# Designing a minibinder for a glycosyltransferase 2-like domain

How does a small protein cover a surface that mixes greasy side chains, charges and exposed backbone? Burying hydrophobic groups is favorable, but every polar group buried with them gives up water and needs a new partner. That is the problem posed by this site on a glycosyltransferase 2-like domain-containing protein from unclassified Ignavibacteria. All structures and outcomes here are computer predictions, untested by experiment.

The target sequence, which may be one domain of the protein, is: MNISYVLLTAAKNEENFIRQTIESIVSQKVLPVKWVIVSDASIDSTDDIIQHYTHKFNFIQYVRVTNQSIRDFSCKIFALNIGYEYLKDVVYDFIGILDADVTLSTIYYETILNKFLLDQKLGIAGGIIYDFLQWQVS

The 90-residue starting binder is: GKKIEADLFEIRNEDGVFFVFALLGGKPKSVKAKNPEEAAKAIEKILRKAKSKTSFSFQLIRPKNKPALELFAKLLGRADSRADLKKLLE

A model of the two together, with the target as the first chain:
């Protein structure tokens, strides 16, 4: 596949889910060319988990933000804007924002990218998130 | 933790008109909207019926489609009460 995408993620205190999210992305059949994960002043193990994966996968970049002086922005949007600056020199066809607590199938981005290849009028595409009680069932 | 099902959400823009397609539990839904504000309202209605509590995170956006990028920023702003992706749009 000759198309590329990048990801942005803002994470705050996601130690319970961030590992699963990262594992689902590094297992994608089509990997992003860059993924910026911005920790919004996490105080739990979130940052240590992210940094472990940056040593294993060169497309993952860790950024930490602290001490926000602008009060008119939500913390999530501020973190995302900071992370976007790390993508300004990256060449890509598509950009996505991914929550720090989402687990995706290994073909998720391949499936979505194929839809973009088939339709030049398509501007936004993806699945709809449902909350699952899979931990209670299994 | 959240997991994505096979349901789909697709937004096309042709000459400023938004075509929103959703496949929810095997049932297609289509909405036509003439501007980003109407499109955002239609998408929120579809998400409410699907009992989704999350915004459009995990979508891919074609950034050269400027109307789609503007719509995405509006959707994030409506989900995060003071959200504004002005830097991303600039």
């Amino acid at each position: 596949m000759n198309i590329s995408y990048v990801l942005l993620t803002a994470a705050k205190n996601e130690e319970n889910f961030i590992r699963q999210t990262i594992e689902s992305i590094v297992s994608q059949k089509v990997l992003p060319v860059k993924w910026v994960i911005v920790s919004d002043a996490s105080i739990d193990s979130t940052d240590d988990i992210i940094q472990h994966y940056t040593h294993k996968f060169n497309f993952i970049q860790y950024v930490r933000v602290t001490n926000q002086s602008i009060r008119d922005f939500s913390c999530k949007i501020f973190a995302l804007n900071i992370g976007y600056e790390y993508l300004k020199d990256v060449v890509y066809d598509f950009i996505g924002i991914l929550d720090a607590d989402v687990t995706l199938s290994t073909i998720y981005y391949e499936t979505i990218l194929n839809k973009f290849l088939l339709d030049q009028k398509l501007g936004i595409a993806g699945g709809i998130i449902y909350d699952f009680l899979q931990w209670q069932v299994s | 933790g959240k997991k994505i099902e096979a349901d789909l959400f697709e937004i096309r823009n042709e000459d400023g008109v938004f075509f929103v397609f959703a496949l929810l539990g095997g049932k297609p839904k289509s909405v036509k909207a003439k501007n980003p504000e109407e499109a955002a309202k239609a998408i929120e209605k579809i998400l409410r019926k699907a009992k989704s509590k999350t915004s459009f995170s995990f979508q891919l956006i074609r950034p050269k489609n400027k109307p789609a990028l503007e719509l995405f920023a509006k959707l994030l702003g409506r989900a995060d009460s003071r959200a504004d992706l002005k830097k991303l749009l600039e």

In this design, the binder's first strand runs along target residues 121 to 126, and its central loop, around positions 57 to 63, crosses target residues including F94, I95, I97 and F116. Each round mutates the template, meaning the best binder so far, and is compared with it.

## The first strand and its surroundings

What happens with F9K in the first strand and R82T near the C-terminus? Predicted binding is reduced, so the starting design remains the template. F9 lies against target I128 and makes a backbone hydrogen bond with G126. Lysine does neither, only grazing target I124 and A125, while T82 loses the arginine's faint contacts. A charged side chain probably suits this hydrophobic spot poorly, though the mutations are not tested separately.

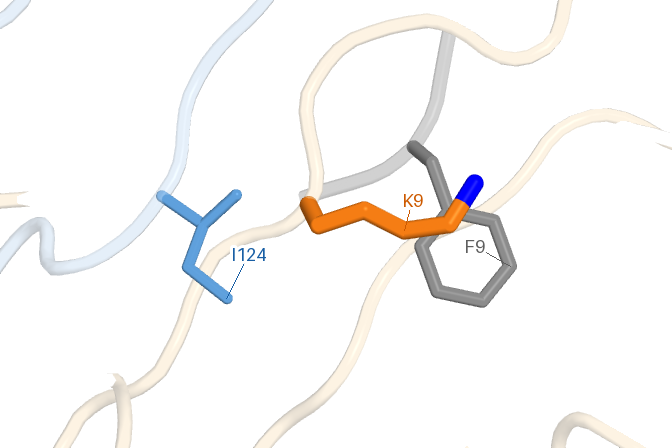
F9K near target I124, with the old binder overlaid on the new pose; close-ups show old side chains in gray, new ones in orange and target residues in blue. Only one of the repeated predictions is pictured each time, with dashes for its possible hydrogen bonds; a bond that most other predictions lack is treated as absent in the text.

How do A6Q in the N-terminal loop and G77A in the second helix fare? Predicted binding is improved, and both join the template. Neither position touches the target consistently, before or after. Elsewhere, binder D7 and S57 gain hydrogen bonds to the backbone of target I128 and D99, respectively. Alanine favors a helix more than glycine does and may steady the fold, but the contacts do not settle the cause.

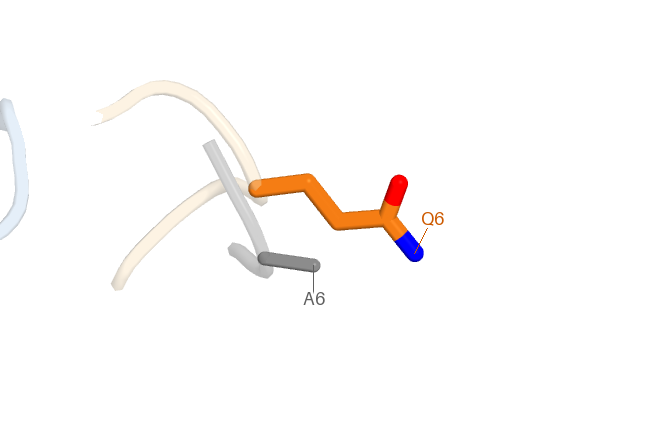
A6Q, with no target residue close enough to be drawn.

What follows from I11S in the first strand and F72M in the second helix? They reduce predicted binding and are dropped. Serine keeps the backbone hydrogen bonds to target G123 and I124 but loses isoleucine's side-chain packing against I124. At binder position 72, methionine trades the ring's contact with target I97 for one with I124. Backbone pairing apparently cannot make up for thinner hydrophobic cover.

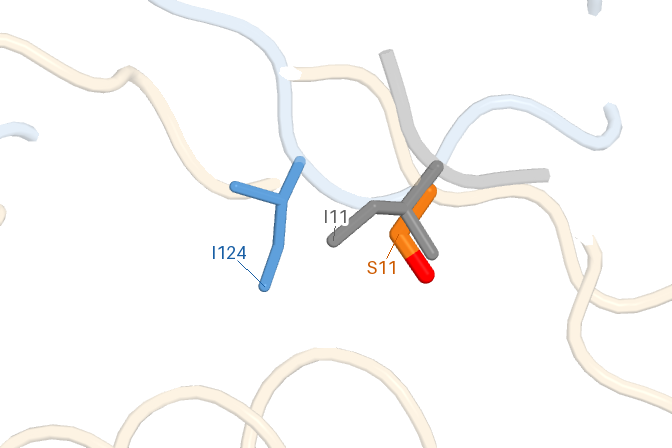
I11S beside target I124.

What if F9K is paired with R82L in the C-terminal loop? Predicted binding is greatly reduced, and the template stands. The binder shifts on the target, and K9 still reaches target I128 but lacks the backbone bond to G126. L82 gives up arginine's contacts with target F73 and S74, and binder E14 loses its salt bridge to K121. Both designs with K9 lose the G126 bond, suggesting that lysine unsettles the strand.

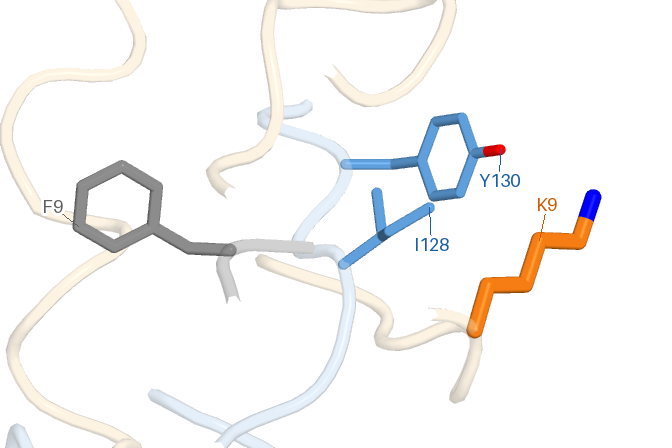
F9K with target I128 and Y130, the old binder overlaid on the new pose.

## The N-terminal loop and the C-terminal tail

What do E5P and D7G do in the N-terminal loop? Together they improve predicted binding and are carried forward. E5 only brushes target I128, whereas proline settles against L104, Y108 and G127, a surface suited to its nonpolar ring. G7 gives up aspartate's hydrogen bonds and packing with target I128 and Y130. Meanwhile, binder K3 gains a salt bridge to target D99 and a backbone bond to D101. A rigid residue near a flexible one may let the loop seat better.

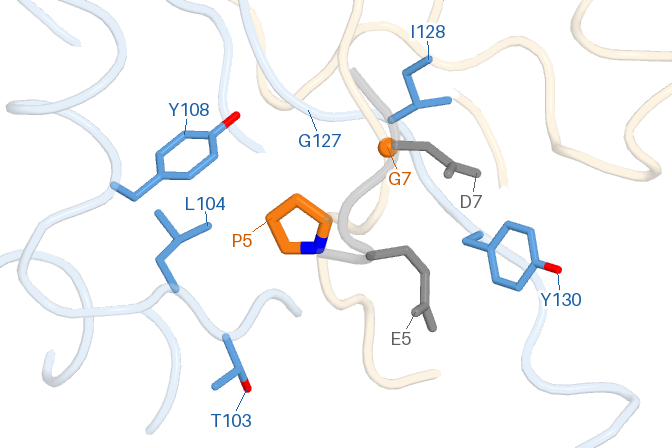
E5P and D7G among target T103, L104, Y108, G127, I128 and Y130.

How does the design respond to I4W in that loop and N65T just after the central loop? Predicted binding is sharply reduced, and neither is kept. I4 rests on target F132, but tryptophan merely skims T103, and T65 loses asparagine's contact with target G123. Binder L8, F9 and R12 also lose contacts. The bulky ring or the branched threonine may disturb the neighboring backbone, but their effects cannot be separated.

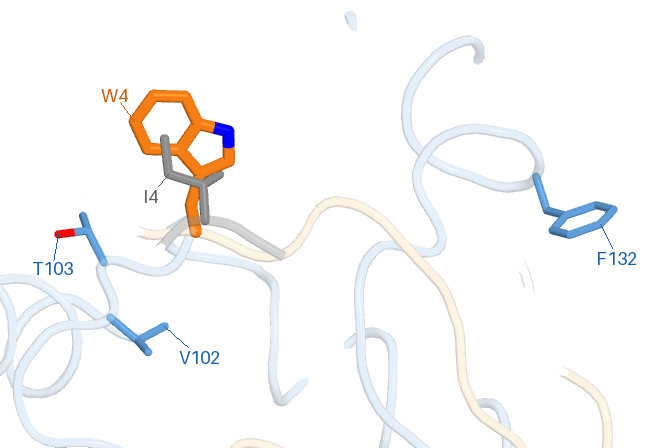
I4W with target V102, T103 and F132.

What comes of A83R and L85F in the C-terminal tail? Predicted binding is essentially unchanged, so the template stays. Arginine touches target I77, as alanine does. Phenylalanine extends leucine's contact with I77 to target L8, L80, N81 and Y84, while binder Q59 loses a hydrogen bond to G126. A broader footprint at this edge brings no evident net gain.

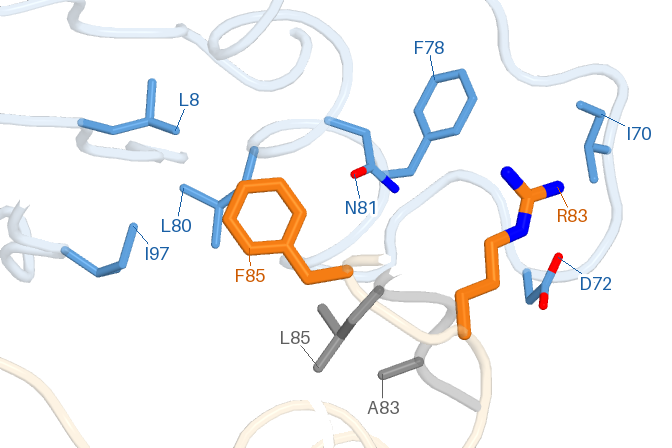
L85F and A83R with target L8, I70, D72, F78, L80, N81 and I97.

What is the effect of the loop mutations K3R and K51M? Predicted binding is reduced, and the pair is discarded. K3 forms salt bridges with target D99 and D101 and backbone bonds with D101 and T103. Arginine keeps the T103 bond and some packing but loses the salt bridges, the D101 bond and contact with I129. Binder position 51 has no lasting target contact in either form. Lysine's compact charged tip probably fits these acids better than arginine's broad one.

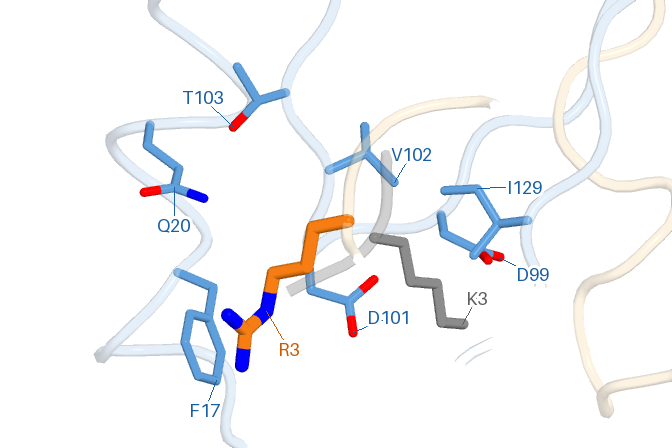
K3R with target F17, Q20, D99, D101, V102, T103 and I129.

## The central loop and its neighbors

What happens with R12A in the first strand and R62Q in the central loop? They greatly reduce predicted binding and are not adopted. Alanine loses R12's salt bridge to target D119 and its contact with L122. R62 lies along target F94 and F116 and hydrogen-bonds to Q120 and the backbone of F116, D119, L122 and G123. In a shifted pose, glutamine instead meets target I95 and I124. Arginine's length and hydrogen-bond donors appear useful here, though either mutation could drive the loss.

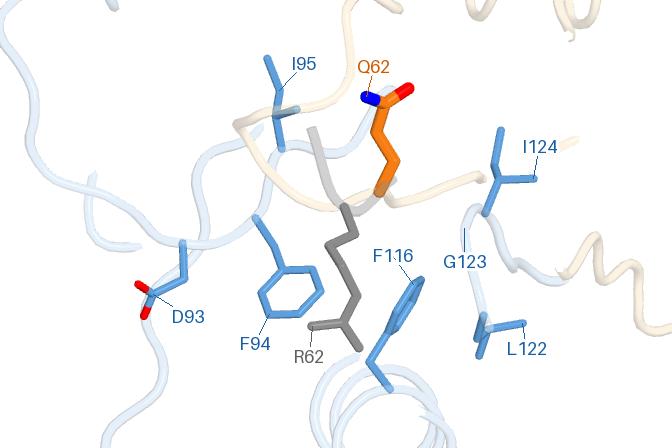
R62Q with target D93, F94, I95, F116, L122, G123 and I124.

How do F58Y and Q59T fare, side by side in the central loop? Predicted binding is reduced, leaving the template as it is. Tyrosine stays near target V102 and Y108 but loses phenylalanine's contacts with L104 and G127 to I129. Threonine remains against target I124 and G126 without glutamine's hydrogen bonds to the G126 and G127 backbone. The added hydroxyl may be awkward in a greasy pocket, and threonine is probably too short to bridge the gap.

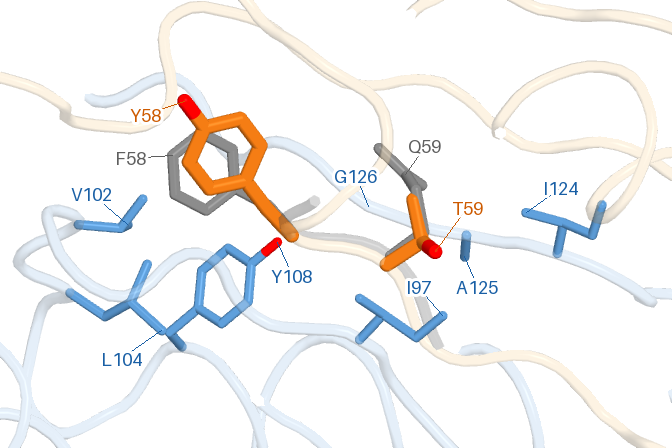
F58Y and Q59T with target I97, V102, L104, Y108, I124, A125 and G126.

What about K2W at the N-terminus and L60V in the central loop? Predicted binding is about unchanged, and neither is carried forward. K2 touches target F17, while tryptophan adds a hydrogen bond to its backbone and reaches Q20, D101 and V102. Valine keeps leucine's backbone bond to target A125 and its contacts with F94, Y109, I112 and F116, but misses Y5 and L113. The pocket may tolerate a smaller hydrophobic residue, or the tryptophan may offset a loss.

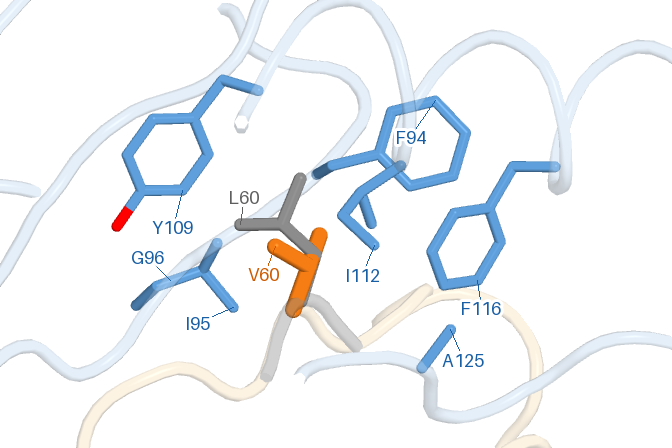
L60V with target F94, I95, G96, Y109, I112, F116 and A125.

Where do Q6M in the N-terminal loop and I61T in the central loop lead? Predicted binding is strongly reduced, and both are dropped. Methionine preserves glutamine's backbone bond to target I128 and contact with Y130. Threonine keeps the backbone bond to target I95 and still touches I124, but loses isoleucine's packing against I95. Binder N65 and A68 also slip from target G123 and I124, respectively. A hydroxyl amid hydrophobic side chains is the likelier cause.

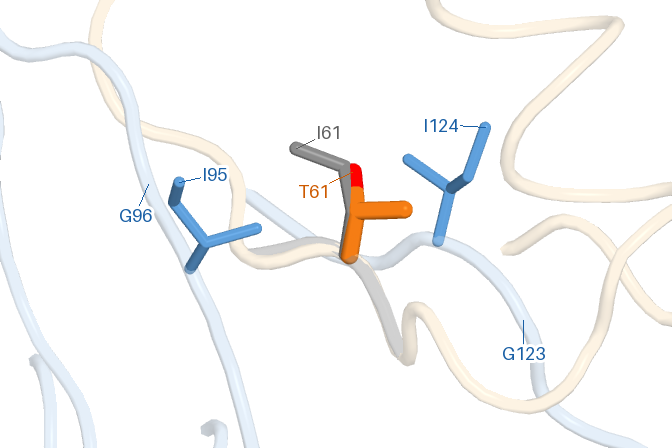
I61T with target I95, G96, G123 and I124.

What results from F9D in the first strand and R62P in the central loop? Predicted binding is greatly reduced, and the template is retained. The binder cannot be placed reliably, so the new contacts are unknown. Aspartate puts a charge where F9 covers target I128. Proline has neither a backbone NH nor the long side chain that R62 extends toward target F116 and Q120. Either could plausibly disrupt the interface.

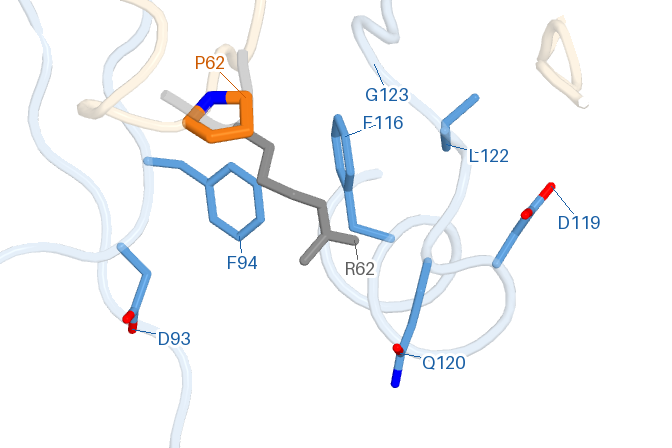
R62P with target D93, F94, F116, D119, Q120, L122 and G123.

## The strand edge and flanking loops

How does the binder take F9L in the first strand and S52V in the loop after the first helix? Predicted binding is improved, and both enter the template. Leucine preserves the backbone bond to target G126 and the contact with I128, so neither requires an aromatic ring. Valine loses serine's hydrogen bond to the target I129 backbone and only brushes I128 and I129. Binder F72 gains contact with target I124, but the contacts do not clearly explain the improvement.

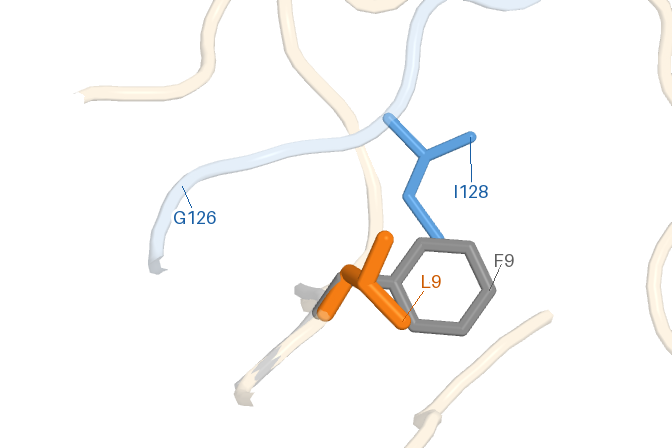
F9L beside target G126 and I128.

What do R12W in the first strand and G25E after the second strand bring? Predicted binding is reduced, so they are set aside. Tryptophan still lies against target K121 and L122, but arginine's salt bridge to D119 becomes an ordinary hydrogen bond. E25 reaches target Y130, where glycine has no stable contact. As with R12A, the missing positive charge is a plausible cost.

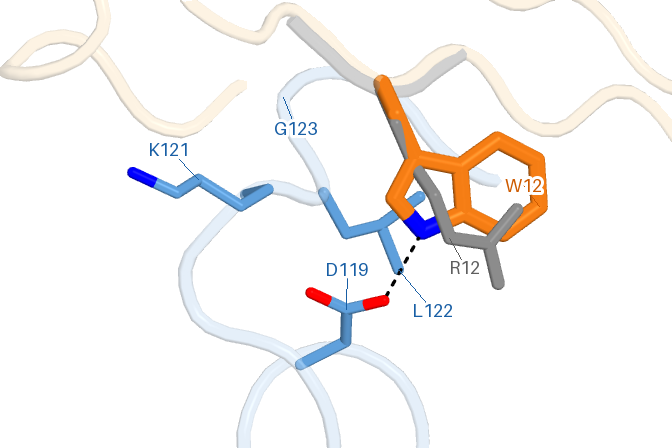
R12W with target D119, K121, L122 and G123.

What if G25E comes with I4T in the N-terminal loop instead? Predicted binding is effectively unchanged, and the template holds. I4 now only grazes target T103 and I128 to Y130, while threonine rests against T103. E25 touches target Y130 only lightly. Its apparent tolerance here points toward R12W as the cause of the previous loss, without proving it.

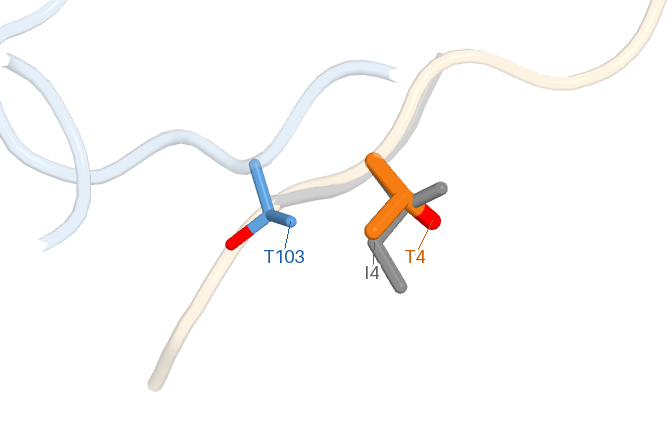
I4T beside target T103.

## Along the central loop and out to the tail

What follows from L8T in the first strand and S57P in the central loop? The pair reduces predicted binding and is not kept. Binder L8 lies against target K115, which threonine only skims. S57 hydrogen-bonds to the backbone of target D99, whereas proline has no donor and merely brushes I97 and I129. Binder S55 also loses its bond to D99. Both the shorter side chain and the lost polar links probably loosen the fit.

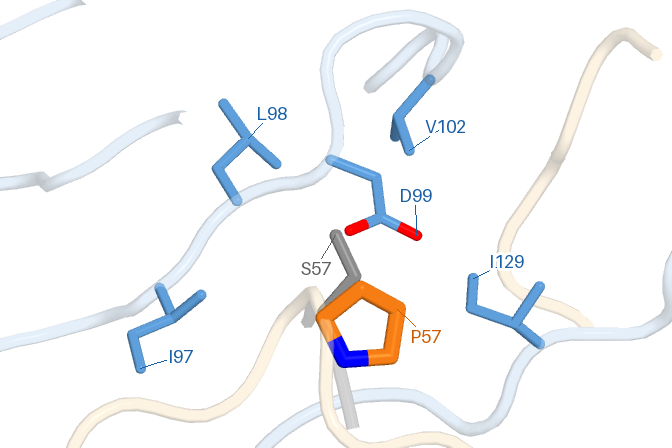
S57P with target I97, L98, D99, V102 and I129.

How do F56Y before the central loop and D84E in the tail fare? They leave predicted binding roughly unchanged and are not adopted. Tyrosine grazes target I97 as phenylalanine does, and also Y130. The longer glutamate exchanges aspartate's faint contacts with target I77 and N81 for one with F73. These conservative changes sit at the margins, which may explain their small effect.

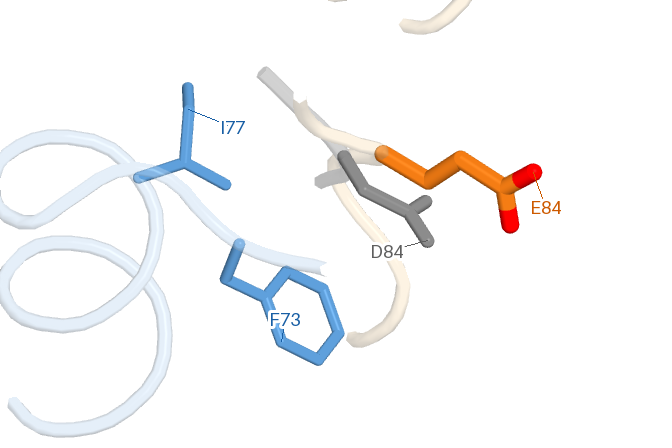
D84E with target F73 and I77.

What happens when R62E in the central loop accompanies L85F in the tail? Predicted binding is reduced, and neither is retained. Glutamate keeps the contact with target F94 and the backbone bond to G123, but loses arginine's hydrogen bonds to F116, D119, Q120 and L122. Its carboxylate cannot donate to backbone carbonyls. F85 reaches target L8, L80, N81, Y84 and I97, where leucine now has no persistent contact. Since L85F was part of a neutral pair earlier, R62E is the likelier cause.

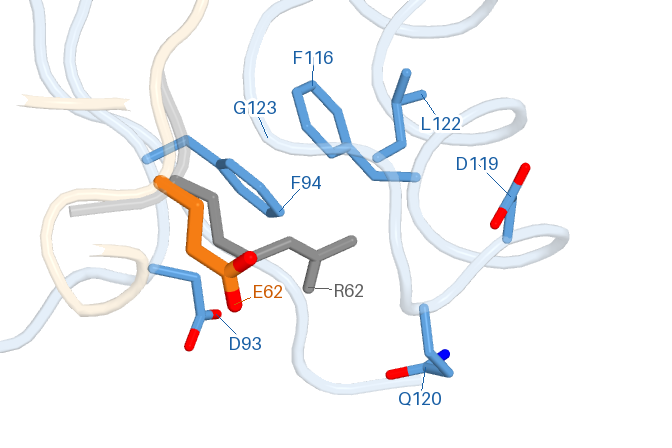
R62E with target D93, F94, F116, D119, Q120, L122 and G123.

## The whole interface

The best design carries E5P, A6Q, D7G, F9L, S52V and G77A. Its predicted binding is greatly improved over the start, and its interface is modelled with confidence.

Its sequence is: GKKIPQGLLEIRNEDGVFFVFALLGGKPKSVKAKNPEEAAKAIEKILRKAKVKTSFSFQLIRPKNKPALELFAKLLARADSRADLKKLLE

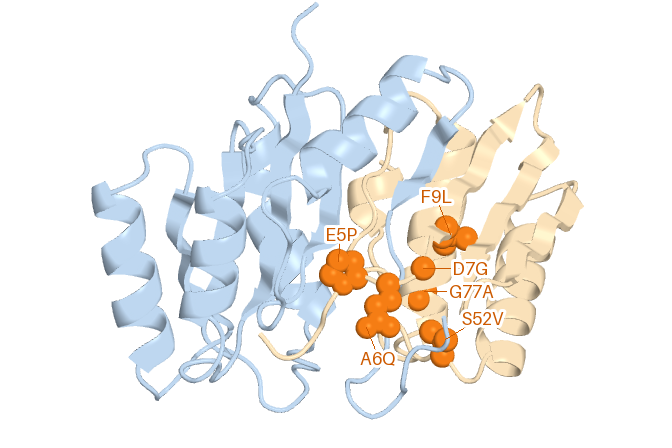
The final complex, with the target in pale blue, the binder in pale orange and side chains that differ from the start as orange spheres.

What does this target want from a binder? Because mutations come in pairs, preferences at single positions are inferences. The predictions favor a strand paired with the backbone of target K121 to G126, with hydrophobic side chains at binder positions 9 and 11 covering I128 and I124. They also favor a central loop with phenylalanine at 58, leucine or perhaps valine at 60 and isoleucine at 61, supported by hydrogen bonds from S57 and Q59.

Around that core, the predictions favor binder K3 beside target D99 and D101, P5 against L104 and Y108, R12 beside D119, and R62 reaching the backbone around F116 to L122. They argue against charge at binder position 9, small polar residues at 11 or 61, proline at 57 and replacing R62, and they show no clear reward for extra bulk in the tail.